The target is a histidinol phosphate phosphatase from Chloroflexota, or possibly one domain of it: MDEGRRAHVSAVSDLKDAVLLTSELNTLAHYGRAEAWQRLVDATCIQRTWGDAYGYALVATGRAEIMVDPITEVWDCDPLPVTLEEAGGTFTDWRGRPTIYGGEAIATNGMLFEQVMGLVAGTRRAGQRGQTGL

The starting design is an 89-residue minibinder: MSEKAKKIIEELEELFEEIPLPKEMKMLIVVQALEGYYSLEGILTEEDFNSILDYFRNKYGHPAFEKVDFKPGMSFKELKKEVFELLNQ

The predicted pose of the binder on its target:
């Protein structure tokens, strides 16, 4: 009886070996994240566009390493952020804060969290400068 | 049912054995994976889309999903919103 298995993130610890996911390529440019995305692409092995809940489930089960979404809906009643953390991963906004209400999300296998944050932090201000209320 | 559809079913079933999710989330993941194969790969036929969907509906049958008409090409954002709205009733 195999129902006792628990999801586990991958042990990949170097970005060059990572599978990088996002839901939709066009949102990255639209929300000012194109430069951060390109740095992630240049650093990682494979990039795929697998939608939303499926992509986060792939990270939680060790089938991919990183998922980034520059725009997300509210995660109320969605078990995946908790499931990902229980699998040993991280689920944060793009500032690295653990939240389901950020309107943006980054999931990692945990091992790569700091490396990912280092690459996404550098362009946030350039891509989203100064437009409050717009 | 095509061999491609059988393989996709097997891969999704392996994933679901590793991650303890409610049936409604499993069905959402099935639809999102199917849309990715259909819209992005362009190699999944409408027949295979519907066959895989029917397989998982019979397996995970949840009343909320009986009210949503899953079709190839649905927006993932619209689908997710409808499903979560139904689950919050």
């Amino acid at each position: 009886m195999d129902e006792g298995r628990r999801a586990h993130v991958s042990a990949v610890s170097d970005l060059k070996d990572a599978v990088l996911l996002t839901s939709e390529l066009n949102t990255l440019a639209h929300y000012g994240r194109a430069e951060a995305w390109q740095r992630l692409v240049d650093a990682t092995c494979i990039q795929r566009t697998w939608g939303d809940a499926y992509g986060y489930a792939l990270v939680a089960t060790g089938r991919a390493e990183i998922m980034v979404d520059p725009i997300t809906e509210v995660w109320d009643c969605d078990p995946l952020p908790v499931t990902l953390e229980e699998a040993g991963g991280t689920f944060t906004d793009w500032r690295g804060r653990p939240t389901i209400y950020g309107g943006e999300a980054i999931a990692t296998n945990g091992m790569l969290f700091e490396q990912v944050m280092g690459l996404v932090a550098g362009t946030r201000r350039a891509g989203q400068r100064g437009q409050t209320g717009l | 049912m095509s061999e491609k559809a059988k393989k996709i079913i097997e891969e999704l079933e392996e994933l679901f054995e590793e991650i303890p999710l409610p049936k409604e989330m499993k069905m959402l993941i099935v639809v999102q994976a199917l849309e990715g194969y259909y819209s992005l790969e362009g190699i999944l036929t409408e027949e295979d889309f519907n066959s895989i969907l029917d397989y998982f509906r019979n397996k995970y049958g949840h009343p909320a999903f009986e009210k949503v008409d899953f079709k190839p090409g649905m927006s993932f954002k619209e689908l997710k919103k409808e499903v979560f709205e139904l689950l919050n009733q």

The site combines a largely hydrophobic helical surface (target Ala53, Tyr54, Ala57, Thr61, Leu80, Thr83), a strand (Arg48 to Trp50), and loops bearing Ala7, Arg63 and Asp78. All structures and effects come from computational prediction, and none has been confirmed experimentally. Each candidate is made from and compared with the template, the best design so far. Mutations always refer to the binder.

## Candidate 1

p.Ile29Tyr replaces a helix 2 residue lying against target Ala53 and Tyr54. The modelled interface deteriorates sharply. The tyrosine reaches target Ala57 but leaves Tyr54, and binder Leu15, Leu21 and Met25 lose contacts, suggesting that the ring is too bulky here.

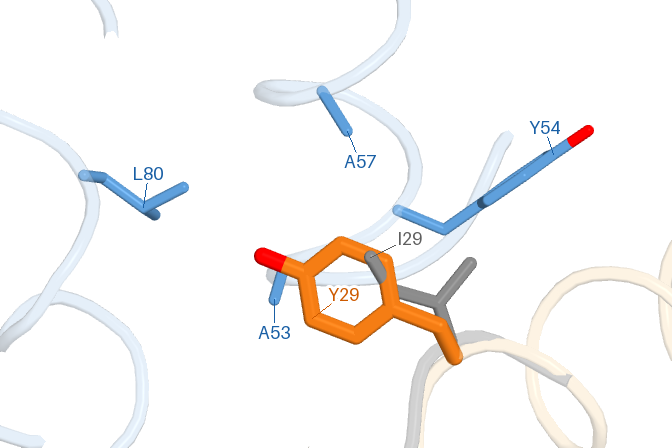
p.Ile29Tyr, with the old side chain gray, the new one orange, and target Ala53, Tyr54, Ala57 and Leu80 blue. The close-ups each come from a single predicted structure, whose polar contacts are dashed; the description keeps to bonds found in a majority of the models.

## Candidate 2

In p.Glu14Tyr + p.Tyr37Phe, the glutamate grazes target Arg63 and the tyrosine rests on target Trp50. The pair is predicted to be neutral. Both replacements keep those contacts, so the hydroxyl at binder position 37 appears dispensable.

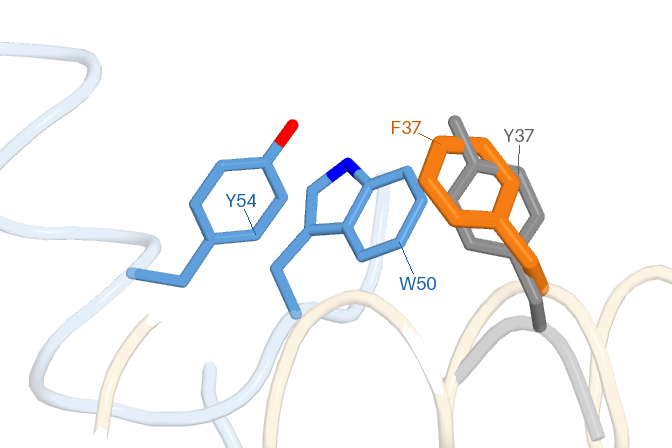
p.Tyr37Phe beside target Trp50 and Tyr54.

## Candidate 3

p.Phe76Lys removes a helix 5 ring that touches target Gly51. The modelled interface is essentially unchanged. The lysine instead meets target Glu24 and hydrogen-bonds to the Ser23 backbone, perhaps offsetting the lost packing.

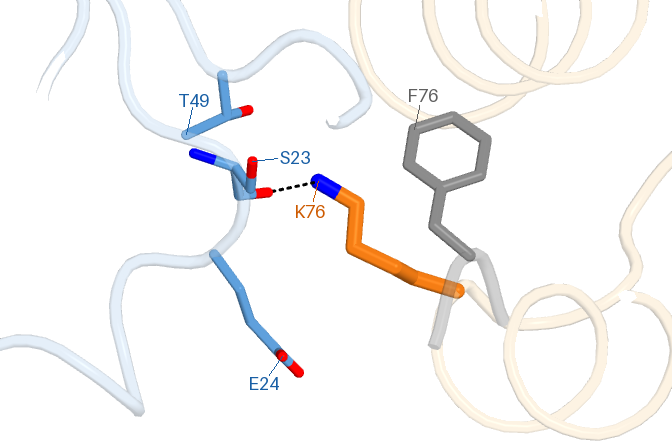
p.Phe76Lys near target Ser23, Glu24 and Thr49, with the old binder laid onto the new pose.

## Candidate 4

p.Glu18Ala + p.Ile29Leu alters the isoleucine on target Ala53 and Tyr54, and a glutamate that forms a salt bridge with target Arg63 and a backbone hydrogen bond with Ala7. The prediction is deleterious. Leucine keeps both partners and alanine keeps the backbone bond, making the lost salt bridge the likelier cause.

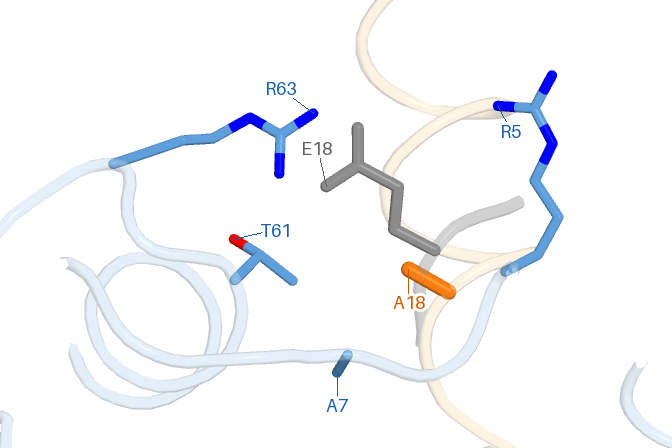
p.Glu18Ala with target Arg5, Ala7, Thr61 and Arg63.

## Candidate 5

p.Leu12Pro + p.Leu15Met changes helix 1, where Leu12 brushes target Tyr54 and Leu15 sits against Tyr54, Ala57 and Arg63. The modelled interface deteriorates severely. Methionine extends to target Leu58 and Thr61, but proline has no stable contact. Lacking a backbone amide hydrogen, it may distort the helix.

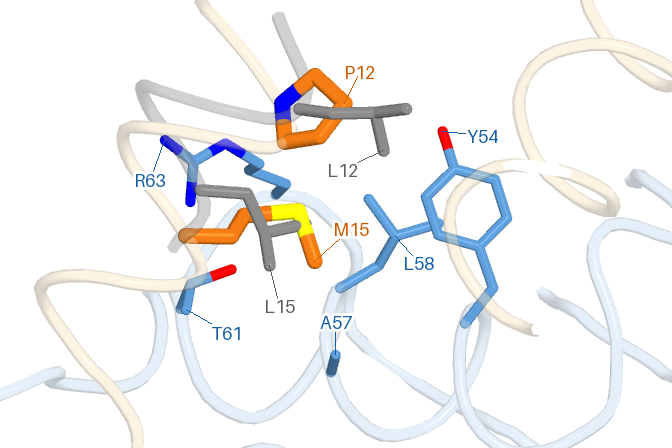
p.Leu12Pro + p.Leu15Met near target Tyr54, Ala57, Leu58, Thr61 and Arg63.

## Candidate 6

In p.Met25His + p.Lys77Asn, the methionine contacts target Asp78 and Pro79, while the lysine skims Glu24, Ile71 and Glu73. The predicted effect is neutral. Histidine retains only target Pro79, and asparagine hydrogen-bonds to Glu24. Either the Asp78 contact matters little or the new bond compensates.

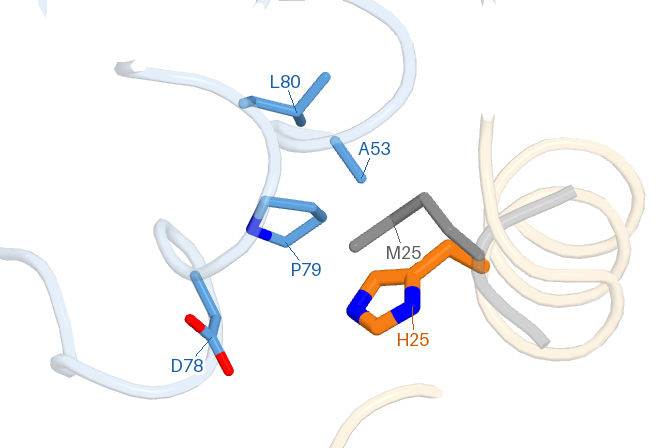
p.Met25His with target Asp78, Pro79 and Leu80.

## Candidate 7

p.Ile19Val + p.Ile29Asp shortens a loop residue nestled among target Ala7, Ala57, Thr61 and Thr83, and puts a charge where isoleucine meets Ala53 and Tyr54. The pair is predicted to be strongly deleterious, and no reliable complex emerges. Burying a carboxylate is probably costly, although the smaller valine may contribute.

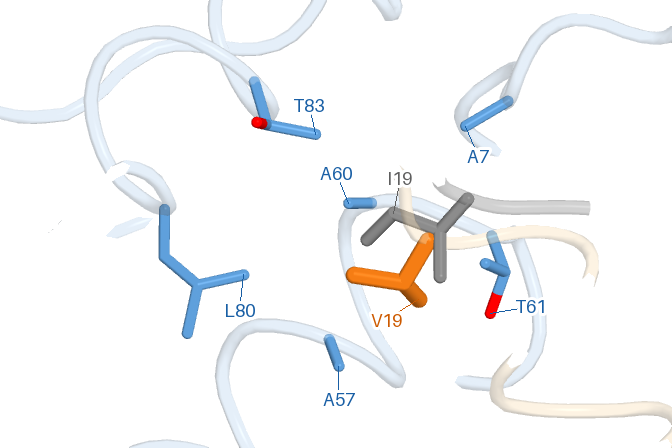
p.Ile19Val laid onto the earlier design's pose, near target Ala7, Ala57, Thr61 and Thr83.

## Candidate 8

p.Glu14Asp trims the helix 1 side chain that grazes target Arg63. The modelled interface holds steady. Aspartate makes the same faint contact, as expected of a peripheral position.

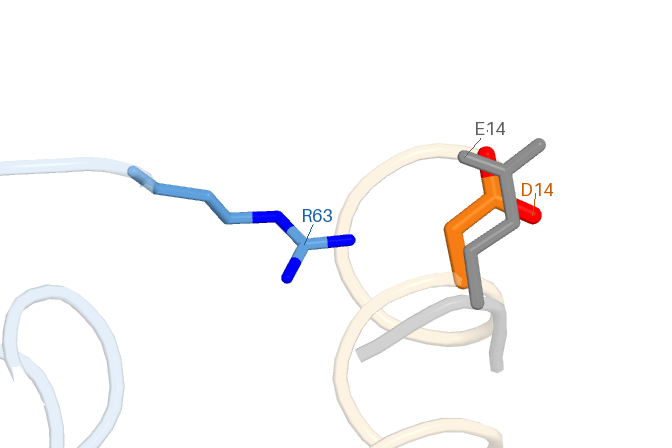
p.Glu14Asp beside target Arg63.

## Candidate 9

p.Pro20Asn changes a loop residue with no persistent target contact. It is predicted to be beneficial, and this candidate becomes the template. Asparagine also stays clear of the target, so contacts do not explain the gain. Greater backbone freedom might help neighbouring binder Ile19 and Leu21 settle.

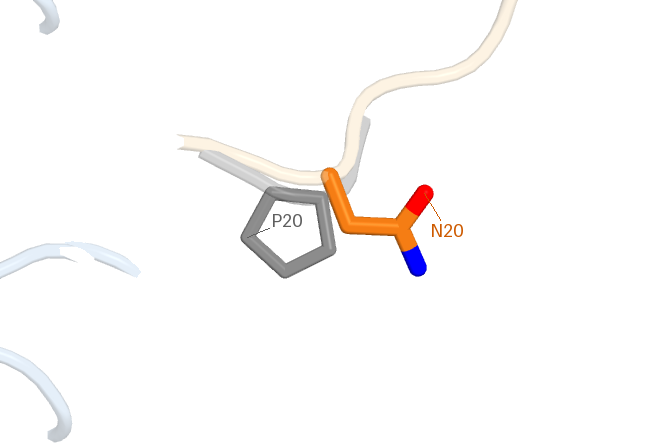
p.Pro20Asn, with no target residue close enough to draw.

## Candidate 10

p.Glu18Ala + p.Glu41Trp replaces the salt-bridge partner of target Arg63 and a helix 2 glutamate just within reach of target Arg48 and Trp50. The modelled interface deteriorates markedly. Alanine gains target Thr61 and tryptophan leans on Arg48, but the salt bridge is gone. That loss, the large indole, or both may be responsible.

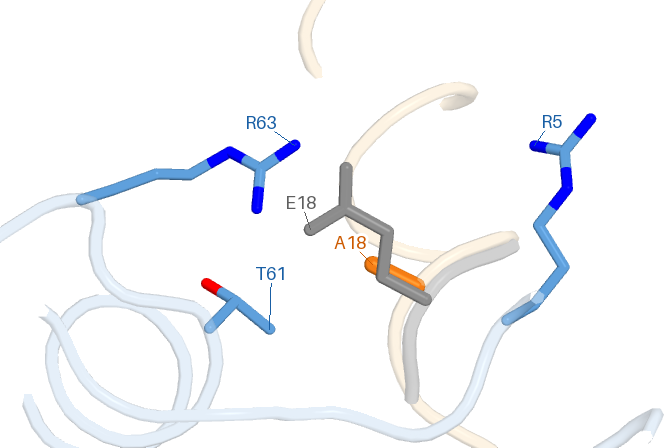
p.Glu18Ala near target Arg5, Thr61 and Arg63.

## Candidate 11

p.Glu18Arg reverses the charge paired with target Arg63. The predicted effect is strongly deleterious, leaving the binder without a dependable pose. Repulsion is a plausible reason, since target Arg5 and Arg6 also lie nearby.

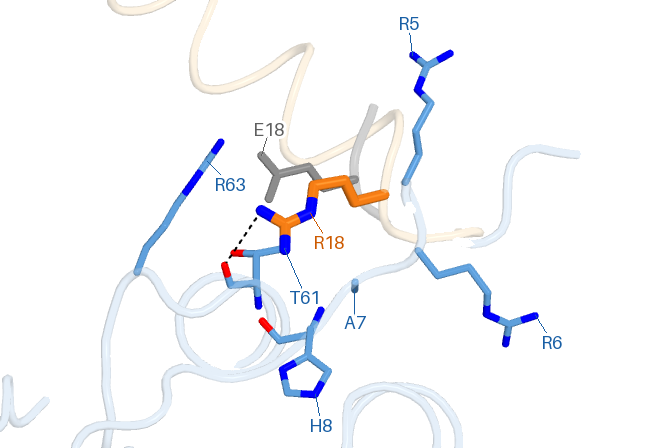
p.Glu18Arg among target Arg5, Arg6, Ala7 and Arg63.

## Candidate 12

In p.Leu21Asn + p.Phe84Asp, the loop leucine rests on target Leu80, while the helix 5 phenylalanine has no lasting target contact. The modelled interface deteriorates greatly. Asparagine only brushes target Leu80 and Thr83, and aspartate finds no partner. Lost hydrophobic packing, at the interface or within the binder, may account for this.

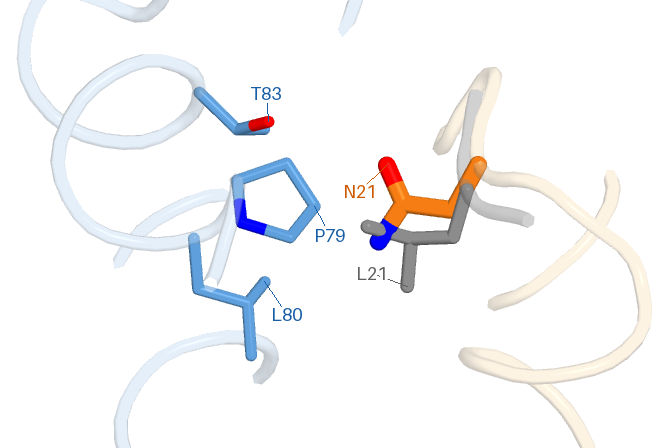
p.Leu21Asn beside target Pro79, Leu80 and Thr83.

## Candidate 13

p.Glu18Arg + p.Phe84Met combines charge reversal opposite target Arg63 with replacement of that same unengaged phenylalanine. The pair is predicted to be deleterious. Arginine keeps the backbone bond to target Ala7 but forfeits the salt bridge. Methionine makes no stable contact, so it is unclear why the decline is milder than with arginine alone.

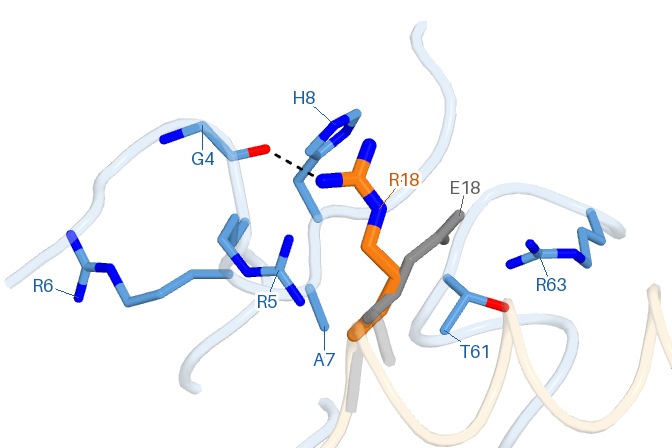
p.Glu18Arg with target Arg5, Arg6, Ala7 and Arg63.

## Candidate 14

p.Val30Ile + p.Glu41Tyr alters helix 2, where the valine has no regular target contact and the glutamate skims target Arg48 and Trp50. The modelled interface improves, and both mutations enter the template. Tyrosine packs against those two residues and hydrogen-bonds to the target Thr49 backbone. This suggests it drives the gain, though isoleucine could help from within the binder.

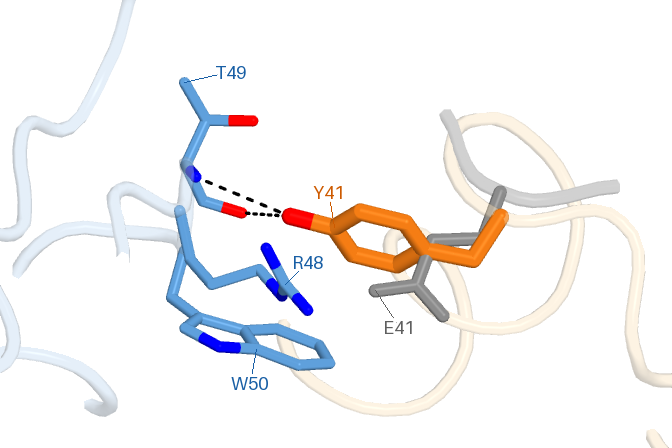
p.Glu41Tyr against target Arg48, Thr49 and Trp50.

## Candidate 15

p.Glu14Gln + p.Leu21Phe replaces the glutamate near target Arg63 and the leucine on target Leu80. The predicted outcome is deleterious. Glutamine remains peripheral, whereas phenylalanine moves to target Ala57, and binder Leu15, Met25 and Leu28 lose contacts. The ring may crowd a space better suited to leucine.

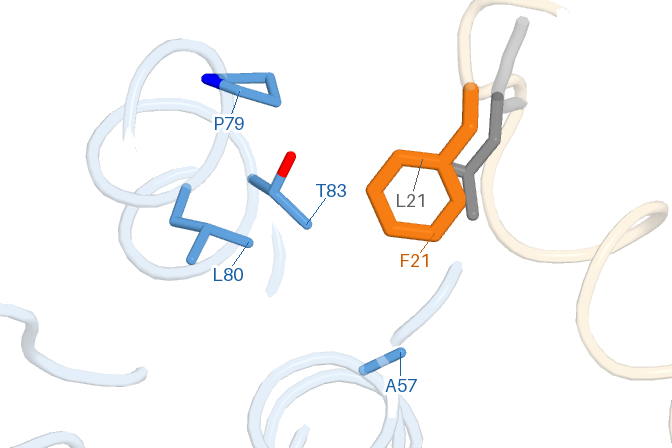
p.Leu21Phe among target Ala57, Pro79, Leu80 and Thr83.

## Candidate 16

In p.Ile19Glu + p.Leu28Pro, the isoleucine now contacts target Ala57, Thr61 and Thr83, and the helix 2 leucine covers target Ala53. The modelled interface deteriorates drastically, with no credible pose remaining. Either a buried charge or a proline within the helix could explain this.

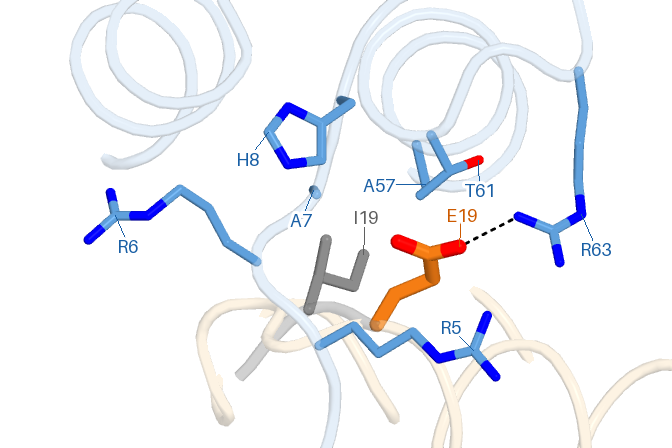
p.Ile19Glu near target Ala7, Ala57, Thr61 and Arg63.

## Candidate 17

p.Leu34Ile + p.Phe76Asn changes two residues that make no consistent target contact in the current template. The pair is predicted to be beneficial and is carried forward. Isoleucine stays off the target, asparagine just touches target Asp52, and binder Phe84 gains target Cys77. A small repositioning of helix 5 is possible, but neither mutation can be credited alone.

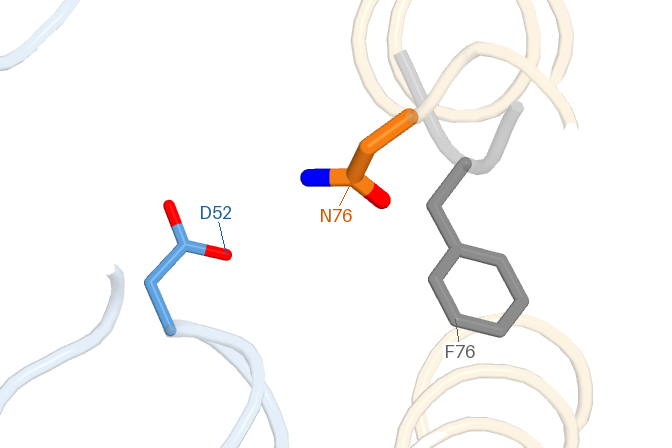
p.Phe76Asn beside target Asp52.

## The resulting design

Candidate 17 is the best overall, with a confidently modelled interface that is much improved over the start. It carries p.Pro20Asn + p.Val30Ile + p.Leu34Ile + p.Glu41Tyr + p.Phe76Asn.

Its sequence is: MSEKAKKIIEELEELFEEINLPKEMKMLIIVQAIEGYYSLYGILTEEDFNSILDYFRNKYGHPAFEKVDFKPGMSNKELKKEVFELLNQ

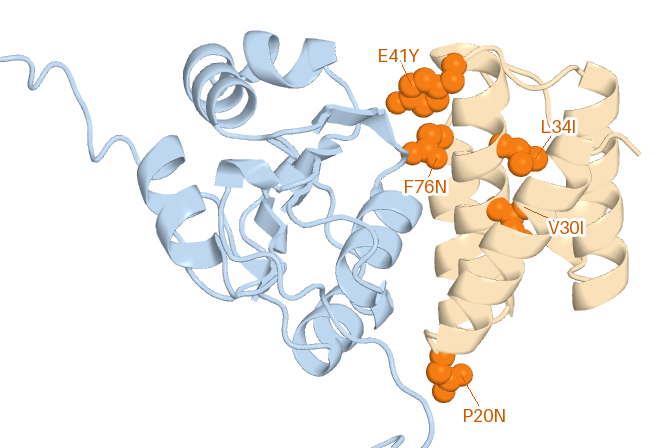
The final complex, with the target pale blue, the binder pale orange and the mutated side chains as orange spheres.

The predictions favor aliphatic side chains at binder Leu15, Ile19, Leu21 and Ile29, covering the target's helical surface from Ala53 to Thr61 and around Leu80. They also favor an acid at binder position 18, facing target Arg63, since every candidate lacking it fares worse. Along the target strand, they support aromatics at binder positions 37 and 41, notably a tyrosine at 41 that both packs and hydrogen-bonds. Binder Gln32 and Lys80 engage target Asp52, and Phe84 meets target Trp75, Cys77 and Asp78, although none of these is tested alone.

Binder positions 14, 25, 76 and 77 appear tolerant, and asparagine is preferred to proline at 20. The clearest predicted liabilities are tyrosine at 29 and arginine at 18. Paired mutations also argue, less conclusively, against charges at 19, 29 or 84, a polar or bulky residue at 21, and prolines within the first two helices.